# Nanobody substitutions against a Clp ATPase C-terminal domain

The target is the Clp ATPase C-terminal domain-containing protein from Leptotrichia wadei.

Target sequence: MIEFSHLNKKDLSQIVDLMLIEVNKTLSKKEIDLAVSDAAKEFLTEEGYDGVMGVRPLRRVIEQQIRNNVTDFHLENLDAKHLIADLEDGVLVIKEKS

Starting nanobody, numbered sequentially along the chain: QVQLVESGGGLVQPGGSLRLSCAASRSLEGFFSVGWYRQAPGKERESVASHYPGGITYYADSVKGRFTISRDNAKNTVYLQMNSLKPEDTAVYYCTTDDAEDYDLSWGQGTQVTVSS

Predicted starting complex, target first:
């Protein structure tokens, strides 16, 4: 488990928020709105952070995780537009937001 | 493709300062992030500092409090102010950009920083 420094954890959270905003801009072009739970955000941060490479891999991990899961969900749910990314049993899942 | 040209490296004594510059061939506003990596002999390339929209910055723990990243969008230039330099800071420093569309980092050719003991 990668341990974040006290100051880096705050900075990483802000950077992750920026990355999620960029992902949502792309999704909005397809009229998709994606919420991301706090648990999913923490999972994405932990999966993407590299103590040596810094935050560079994080953007790719977030994009890959979100894009792949949203694409898979959308192929089976063509009319769903309001989605949430959540964490279930250690796995990122996309659901329709109720 | 963006071209990145670093300058400002050199030889400096421990405790000294250097300011690195990186000129980009196009607007920095088209990138998600800009930053600096370094590679010391026999080591992997490591992140040093990154600059994000809204003035948000990231620093490696080894340089926090000593290095400051900044950018000048009007000049398409990224800076790294390096203070209180240590022999451990000896490395080739690379300017990087993170394109909004392709997610790969673009890299400059690097500039050598040598801190003599």
């Amino acid at each position: 488990m990668i341990e974040f420094s006290h100051l880096n954890k705050k900075d990483l959270s802000q950077i992750v928020d920026l990355m999620l905003i960029e992902v949502n801009k792309t999704l909005s072009k397809k009229e998709i709105d994606l919420a991301v739970s706090d648990a999913a955000k923490e999972f994405l941060t932990e999966e993407g952070y590299d103590g040596v490479m810094g935050v560079r891999p994080l953007r790719r991990v977030i994009e890959q995780q979100i894009r792949n899961n949203v694409t898979d969900f959308h192929l089976e749910n063509l009319d769903a537009k309001h989605l949430i990314a959540d964490l279930e049993d250690g796995v990122l899942v996309i659901k329709e937001k109720s | 493709q963006v071209q990145l040209v670093e300058s400002g490296g050199g030889l400096v004594q421990p405790g000294g300062s250097l300011r690195l510059s990186c000129a980009a061939s196009r607007s920095l506003e088209g990138f998600f992030s800009v930053g600096w990596y370094r590679q010391a002999p026999g080591k992997e390339r490591e992140s040093v500092a990154s600059h994000y929209p809204g003035g948000i910055t990231y620093y490696a723990d080894s340089v926090k409090g000593r290095f400051t990243i900044s950018r000048d969008n009007a000049k398409n230039t990224v800076y790294l102010q390096m203070n209180s330099l240590k022999p451990e800071d000896t490395a080739v420093y690379y300017c990087t950009t993170d394109d909004a569309e392709d997610y790969d980092l673009s890299w400059g050719q690097g500039t050598q920083v040598t801190v003599s003991s």

Every structure and every effect on binding described here is a computed prediction, not a measurement.

## CDR3 and the target's arginines

Step 1. True or false: relative to the starting design, L105E would be predicted to favor binding.

Result: True, and the substitution is kept. In the binder's CDR3, L105 only rests against the target's R56. Glutamate preserves that contact and adds a salt bridge, plausibly a better match for a positive side chain. The binder's D98 also gains a bridge to R56, while its D104 loses one to the target's R60.

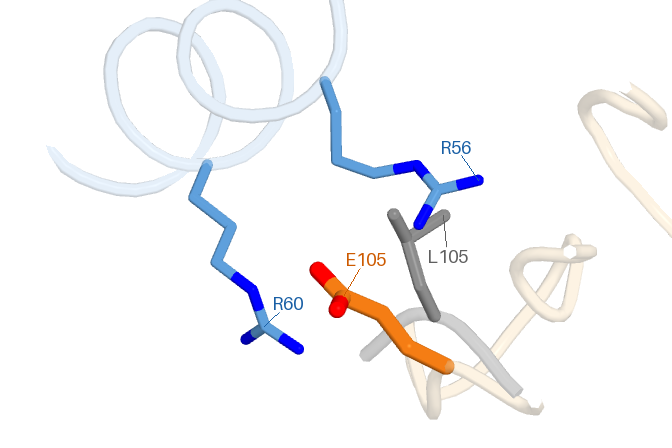
L105E beside R56 and R60, with the old side chain gray, the new one orange and target residues blue. Only one of the repeated predictions is pictured each time, with dashes for its possible hydrogen bonds; the discussion ignores those that don't recur across predictions.

Step 2. How does F32V/D99P/Y103H look for binding?

Result: Very poor; predicted binding falls far below the best design so far, and no reliable pose emerges. In CDR1, F32 had covered the target's L18, M19, E22 and R59, while the backbone at binder positions 99 and 103 hydrogen-bonded to the target's R59 and R60, respectively. Valine's smaller reach or proline's rigidity could be responsible, but the effects cannot be separated.

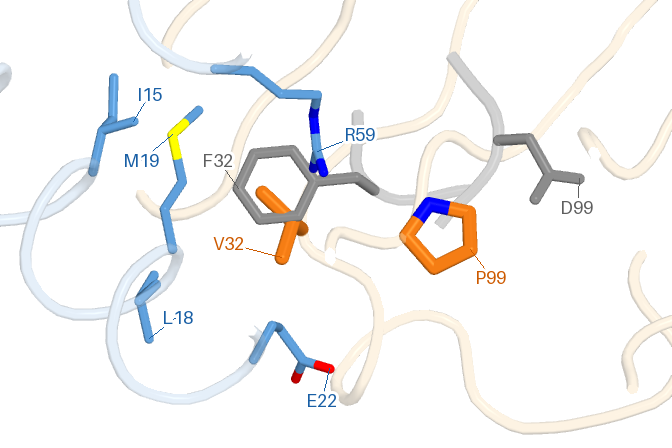
F32V/D99P with target residues I15, L18, M19, E22 and R59.

Step 3. Would the F32L/D98I/A100I variant outcompete the best design so far?

Result: No, it is predicted to lose, and it docks differently. L32 touches the target's I15 and L18 in place of phenylalanine's broader patch. I98 gives up the salt bridges to the target's R56 and R59 and lies against its L7, while I100 only grazes R59. Lost charge pairing is one plausible cause.

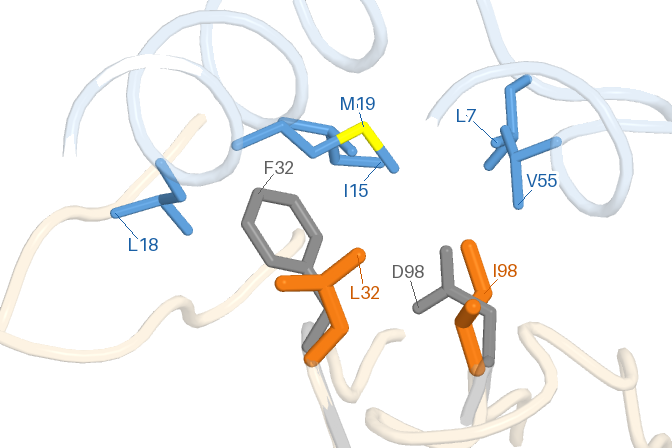
F32L/D98I with target L7, I15, L18, M19 and V55, the old binder overlaid on the new pose.

Step 4. True or false: Y52F/D98E/D99E is expected to improve on the best design so far.

Result: True, and all three are carried forward. In CDR2, F52 extends tyrosine's contact with the target's I15 to L18 and V55, a nonpolar patch that should suit a ring without a hydroxyl. The longer E98 keeps its salt bridges to the target's R56 and R59 and now lies along R59 too. E99 retains the backbone hydrogen bond to R59. No substitution can take the credit alone.

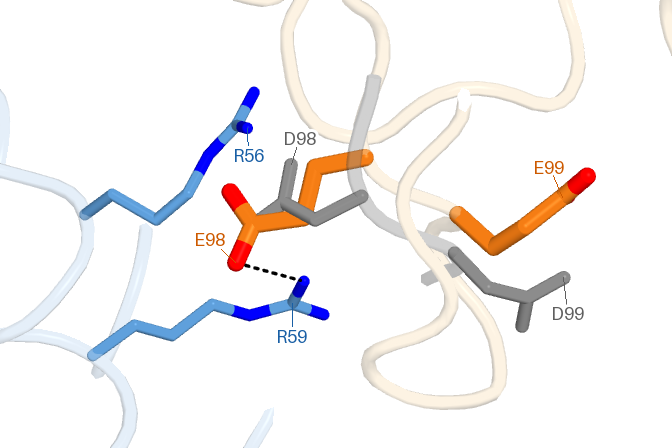
D98E/D99E with the target's R56 and R59.

Step 5. How does A100H/Y103L look for binding?

Result: Promising: predicted binding improves, and this becomes the best design so far. H100 keeps alanine's backbone bond to the target's R59 and adds a hydrogen bond to its E22. L103 covers the target's R59, R60 and E63 as tyrosine did, and gains a backbone bond to R60. The binder's E101 also forms a salt bridge with the target's K29. These added polar contacts may explain the gain.

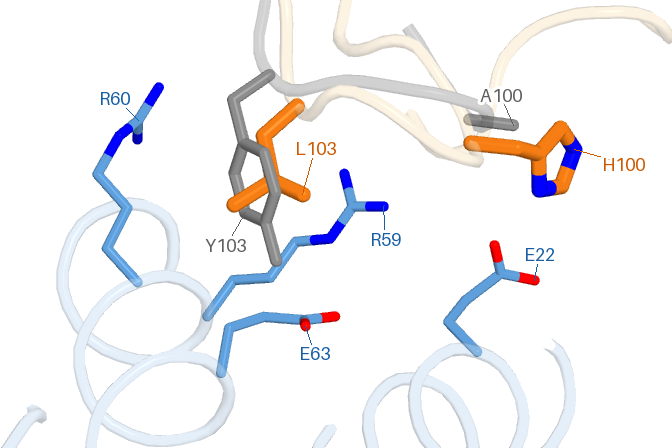
A100H/Y103L with target residues E22, R59, R60 and E63.

## CDR2 and the hydrophobic patch

Step 6. Would the F52L/Y58S variant outcompete the best design so far?

Result: No, it is expected to lose, with a shifted pose. The binder's Y58 had lain against the target's I15, Y49, G54 and V55 and hydrogen-bonded to Y49; serine touches only the target's L7. L52 also reaches L7 but lets go of L18. Removing both aromatic rings probably leaves this surface less well covered.

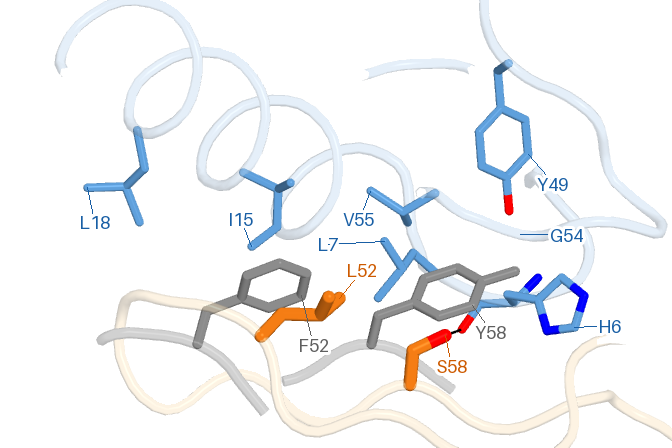
F52L/Y58S with target residues including L7, I15, L18, Y49 and V55.

Step 7. True or false: relative to the best design so far, I56V/H100A would be predicted to favor binding.

Result: False; computed binding is about the same, and the pair is not kept. The binder's V56 still touches the target's L18 but no longer Q14. A100 loses the target's E22 while keeping the backbone bond to R59, and the binder's E101 loses its bridge to K29. These lost contacts seem dispensable, which cautions against crediting histidine for step 5.

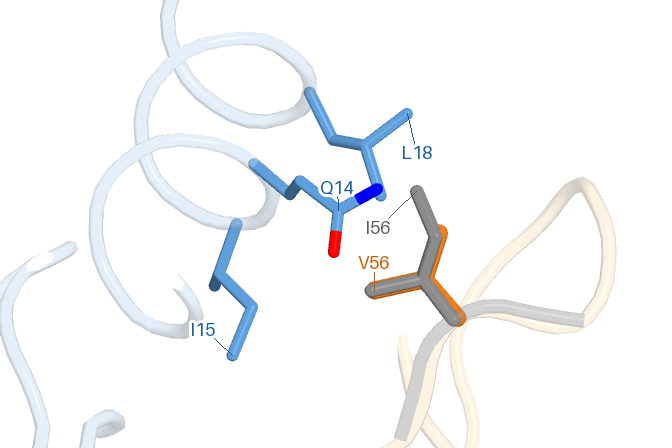
I56V with the target's Q14, I15 and L18.

## CDR3 around the target's R56 and R59

Step 8. How does I56T/E98N/E105Q look for binding?

Result: Very poor; predicted binding deteriorates sharply, with no dependable pose. Threonine puts a hydroxyl where isoleucine met the target's Q14 and L18. The two amides remove charges that paired with the target's R56, R59 and R60, which seems the likelier cause.

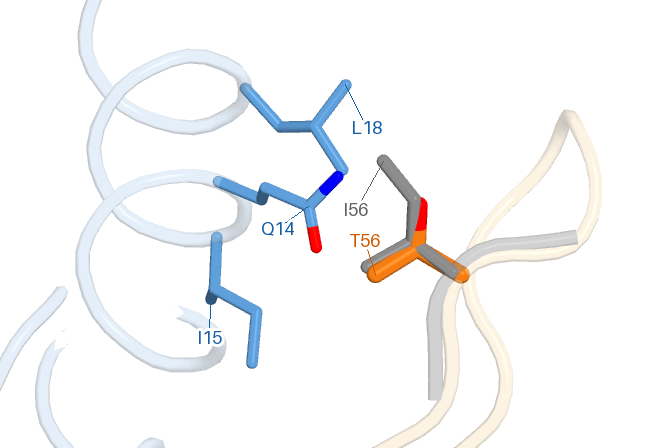
I56T with target Q14, I15 and L18, the variant overlaid on the earlier pose.

Step 9. Would the T96Q variant outcompete the best design so far?

Result: No, it is predicted to lose. The binder's T96 sits against the target's R56 and hydrogen-bonds to it, whereas glutamine hardly reaches it. The framework's Y37 also loses its bond to the backbone of the target's M53. Threonine's short reach apparently fits this spot better.

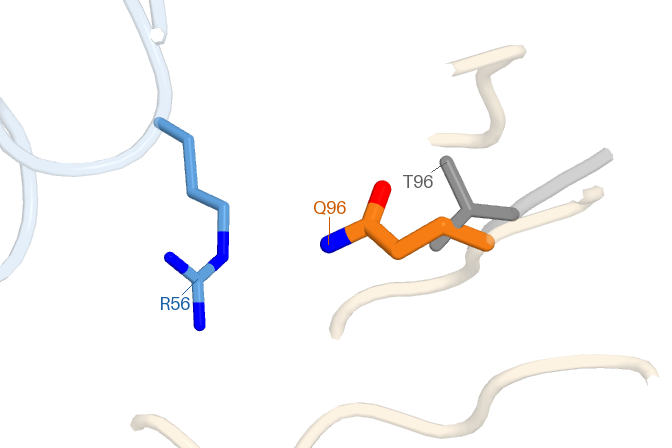
T96Q beside the target's R56.

Step 10. True or false: E98P is expected to improve on the best design so far.

Result: False; it is predicted to disfavor binding strongly, and the binder finds no convincing placement. Proline cannot form glutamate's salt bridges with the target's R56 and R59, and it may also distort the loop.

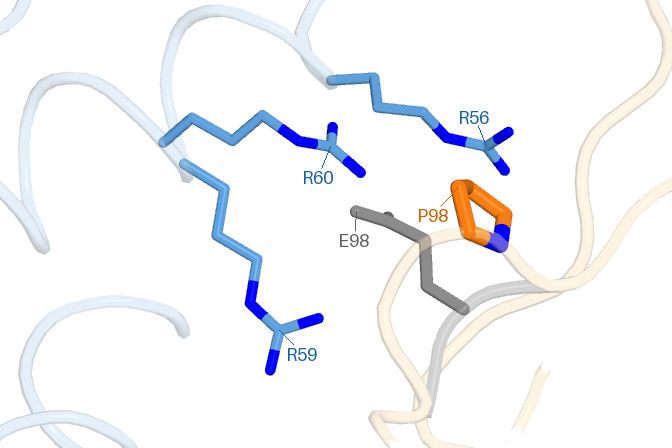
E98P with target R56, R59 and R60, the variant overlaid on the earlier pose.

Step 11. How does E98D/H100A/L103F look for binding?

Result: Very poor; modelled binding drops steeply. D98 still bridges the target's R56 and R59, but A100 loses its hydrogen bonds. F103 loses the target's R60, and its backbone bonds to R59 instead. Because D98 and A100 were tolerated earlier, suspicion falls on the bulky phenylalanine or on the combination.

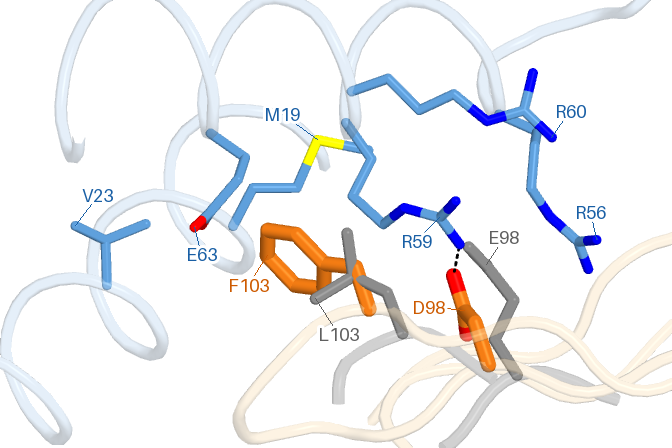
E98D/L103F with target residues including R56, R59, R60 and E63.

Step 12. Would the T97W/E98N variant outcompete the best design so far?

Result: No, it is predicted to lose badly, and its pose is uncertain. The binder's T97 had only brushed the target's R56. Tryptophan may crowd the loop, while asparagine again removes the charge facing the target's R56 and R59.

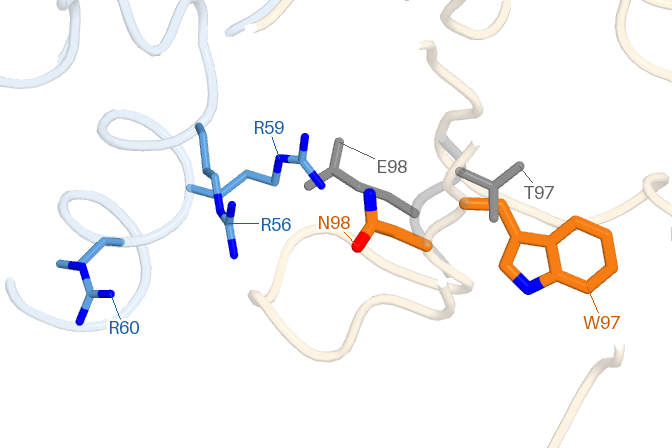
T97W/E98N with the target's R56, R59 and R60.

## Where CDR2 and CDR3 meet the target's helices

Step 13. True or false: relative to the best design so far, F52W/T97I/E99D would be predicted to favor binding.

Result: False; computed binding is far weaker. W52 keeps the target's I15 and V55 but trades L18 for M19. I97 remains marginal and D99 keeps its backbone bond, though the binder's T96 no longer rests on the target's R56. These modest changes do not explain so large a loss.

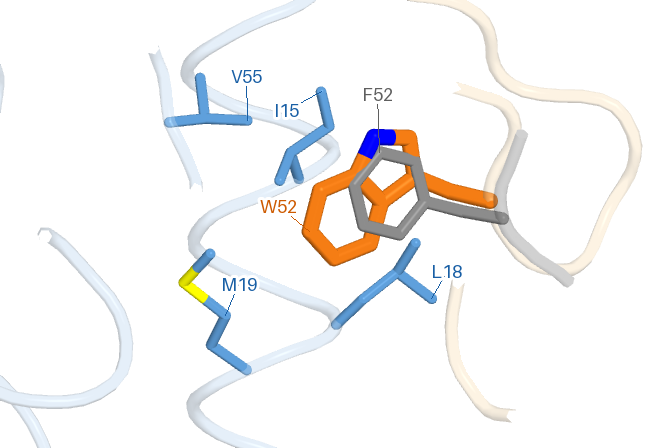
F52W with target residues I15, L18, M19 and V55.

Step 14. How does Y58M/E98Y/H100W look for binding?

Result: Very poor; predicted binding deteriorates greatly. W100 spreads across the target's M19, E22, V23, R59 and E63. However, M58 loses the hydrogen bond to the target's Y49, and Y98 replaces salt bridges with a neutral hydrogen bond to R59. Extra surface contact apparently cannot make up for these losses.

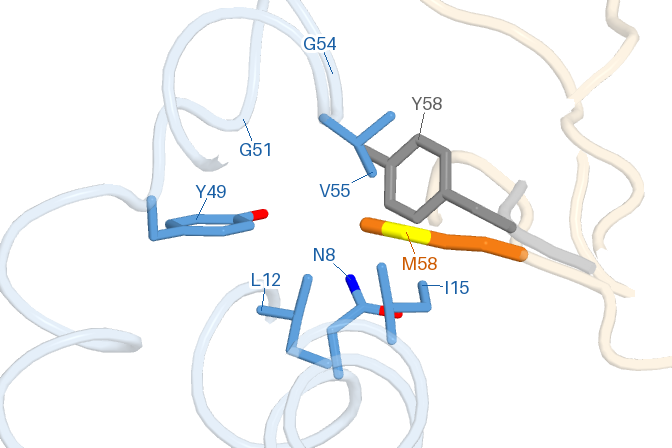
Y58M with target residues including L12, I15, Y49, G54 and V55.

Step 15. Would the E98Q variant outcompete the best design so far?

Result: No, it is expected to lose by a wide margin. Glutamine has nearly glutamate's shape but no charge, and only skims the target's M19 and R59. The pose shifts, and the framework's S47 loses its backbone bond to the target's V52. This is the clearest evidence that the charge at position 98 matters.

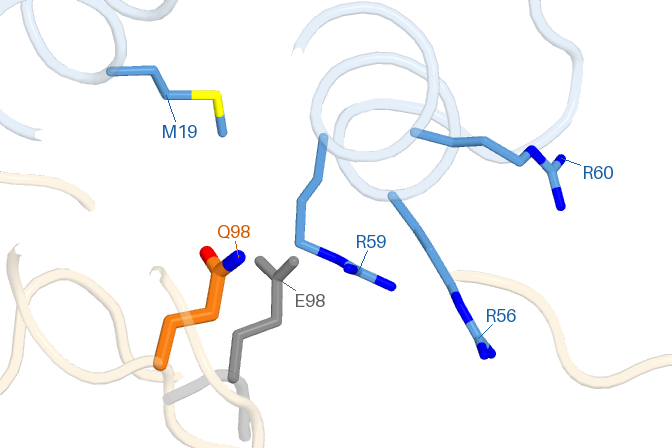
E98Q with the target's M19, R56, R59 and R60.

Step 16. True or false: P53I is expected to improve on the best design so far.

Result: False; predicted binding is much worse. Isoleucine settles against the target's L18, which proline scarcely touched, while the binder's K64 loses a salt bridge to the target's D11. The contacts hardly account for the drop; proline may hold CDR2 in shape.

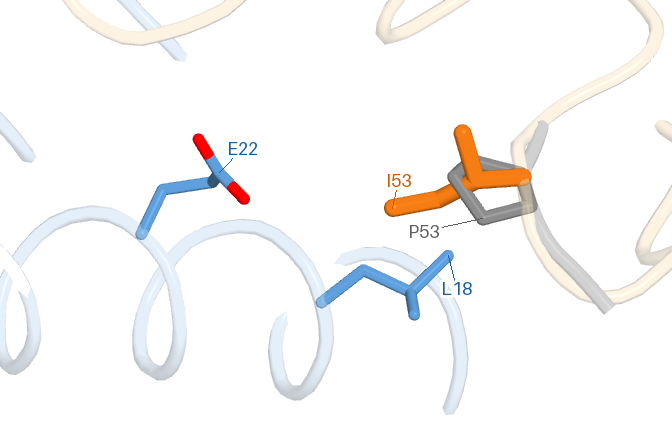
P53I with the target's L18 and E22.

Step 17. How does E98H look for binding?

Result: Very poor; predicted binding falls sharply, with no trustworthy pose. Histidine can form hydrogen bonds but offers the target's R56 and R59 no negative charge, which fits the other losses at this position.

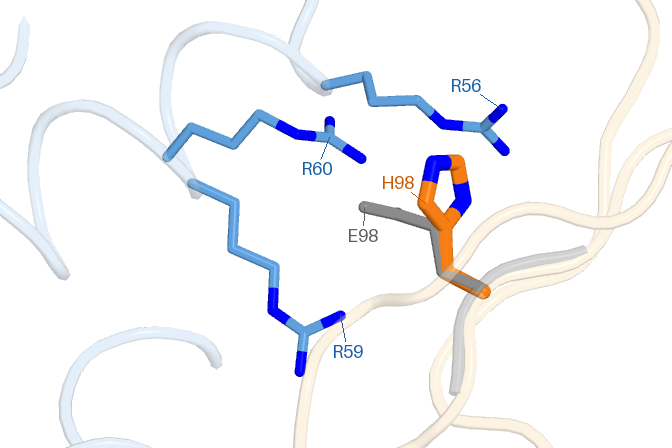
E98H with target R56, R59 and R60, the variant overlaid on the earlier pose.

Step 18. Would the H100K/E101G variant outcompete the best design so far?

Result: No, it is predicted to lose heavily, and the pose moves. K100 touches the target's E22 but loses the hydrogen bonds to E22 and R59. G101 trades the bridge to the target's K29 for backbone bonds to E22 and R67. That bridge seemed expendable in step 7, so a more positive, more flexible loop near arginines is the likelier problem.

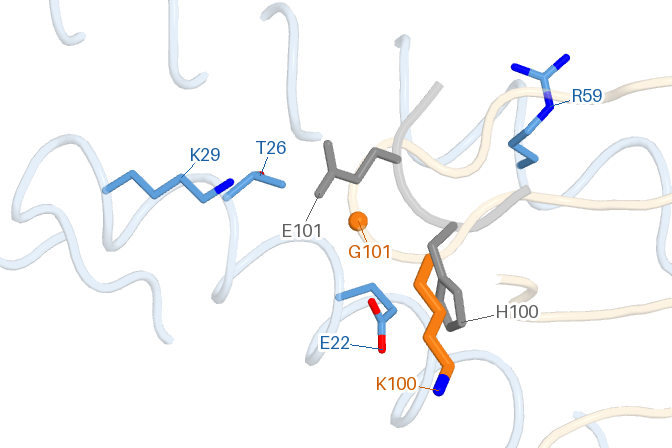
H100K/E101G with target residues E22, T26, K29 and R59.

Step 19. True or false: relative to the best design so far, Y58D would be predicted to favor binding.

Result: False; it would be expected to weaken binding. Aspartate loses tyrosine's hydrogen bond to the target's Y49 and makes only glancing contact with I15 and V55. The framework's D61 and K64 also release the target's N8. A short, charged side chain seems ill suited to this largely nonpolar surface.

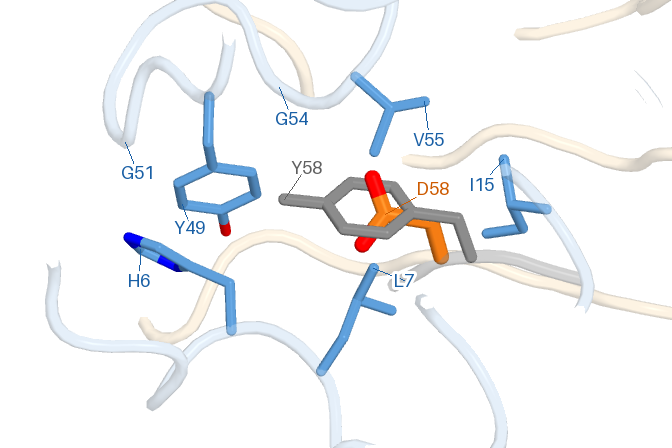
Y58D with target residues including I15, Y49, G54 and V55.

## The interface as a whole

The best design overall comes from step 5 and carries Y52F/D98E/D99E/A100H/Y103L/L105E. It is predicted to bind far better than the start, with a moderately confident interface.

Final sequence: QVQLVESGGGLVQPGGSLRLSCAASRSLEGFFSVGWYRQAPGKERESVASHFPGGITYYADSVKGRFTISRDNAKNTVYLQMNSLKPEDTAVYYCTTEEHEDLDESWGQGTQVTVSS

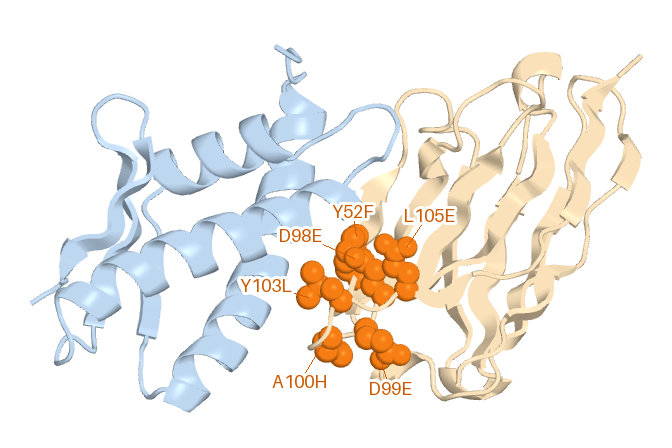
The final complex, with the target pale blue, the binder pale orange and side chains that differ from the start as orange spheres.

The predictions favor an acidic CDR3 facing the target's R56, R59 and R60. Binder position 98 needs a carboxylate, position 105 prefers glutamate to leucine, and the short T96 supplies a hydrogen bond to R56. Leucine suits position 103, while position 100 accepts histidine or alanine.

Over the target's I15, L18, M19 and V55, the predictions favor aromatic cover from the binder's F32, F52 and Y58, the last also hydrogen-bonding to the target's Y49. The framework's Y37 and S47 bond to the backbone of the target's V52–M53 loop, though neither was varied.

The predictions argue against neutralizing binder position 98, replacing P53 with isoleucine, lengthening T96 or giving up the ring at Y58. Larger side chains that merely add contact show no predicted benefit.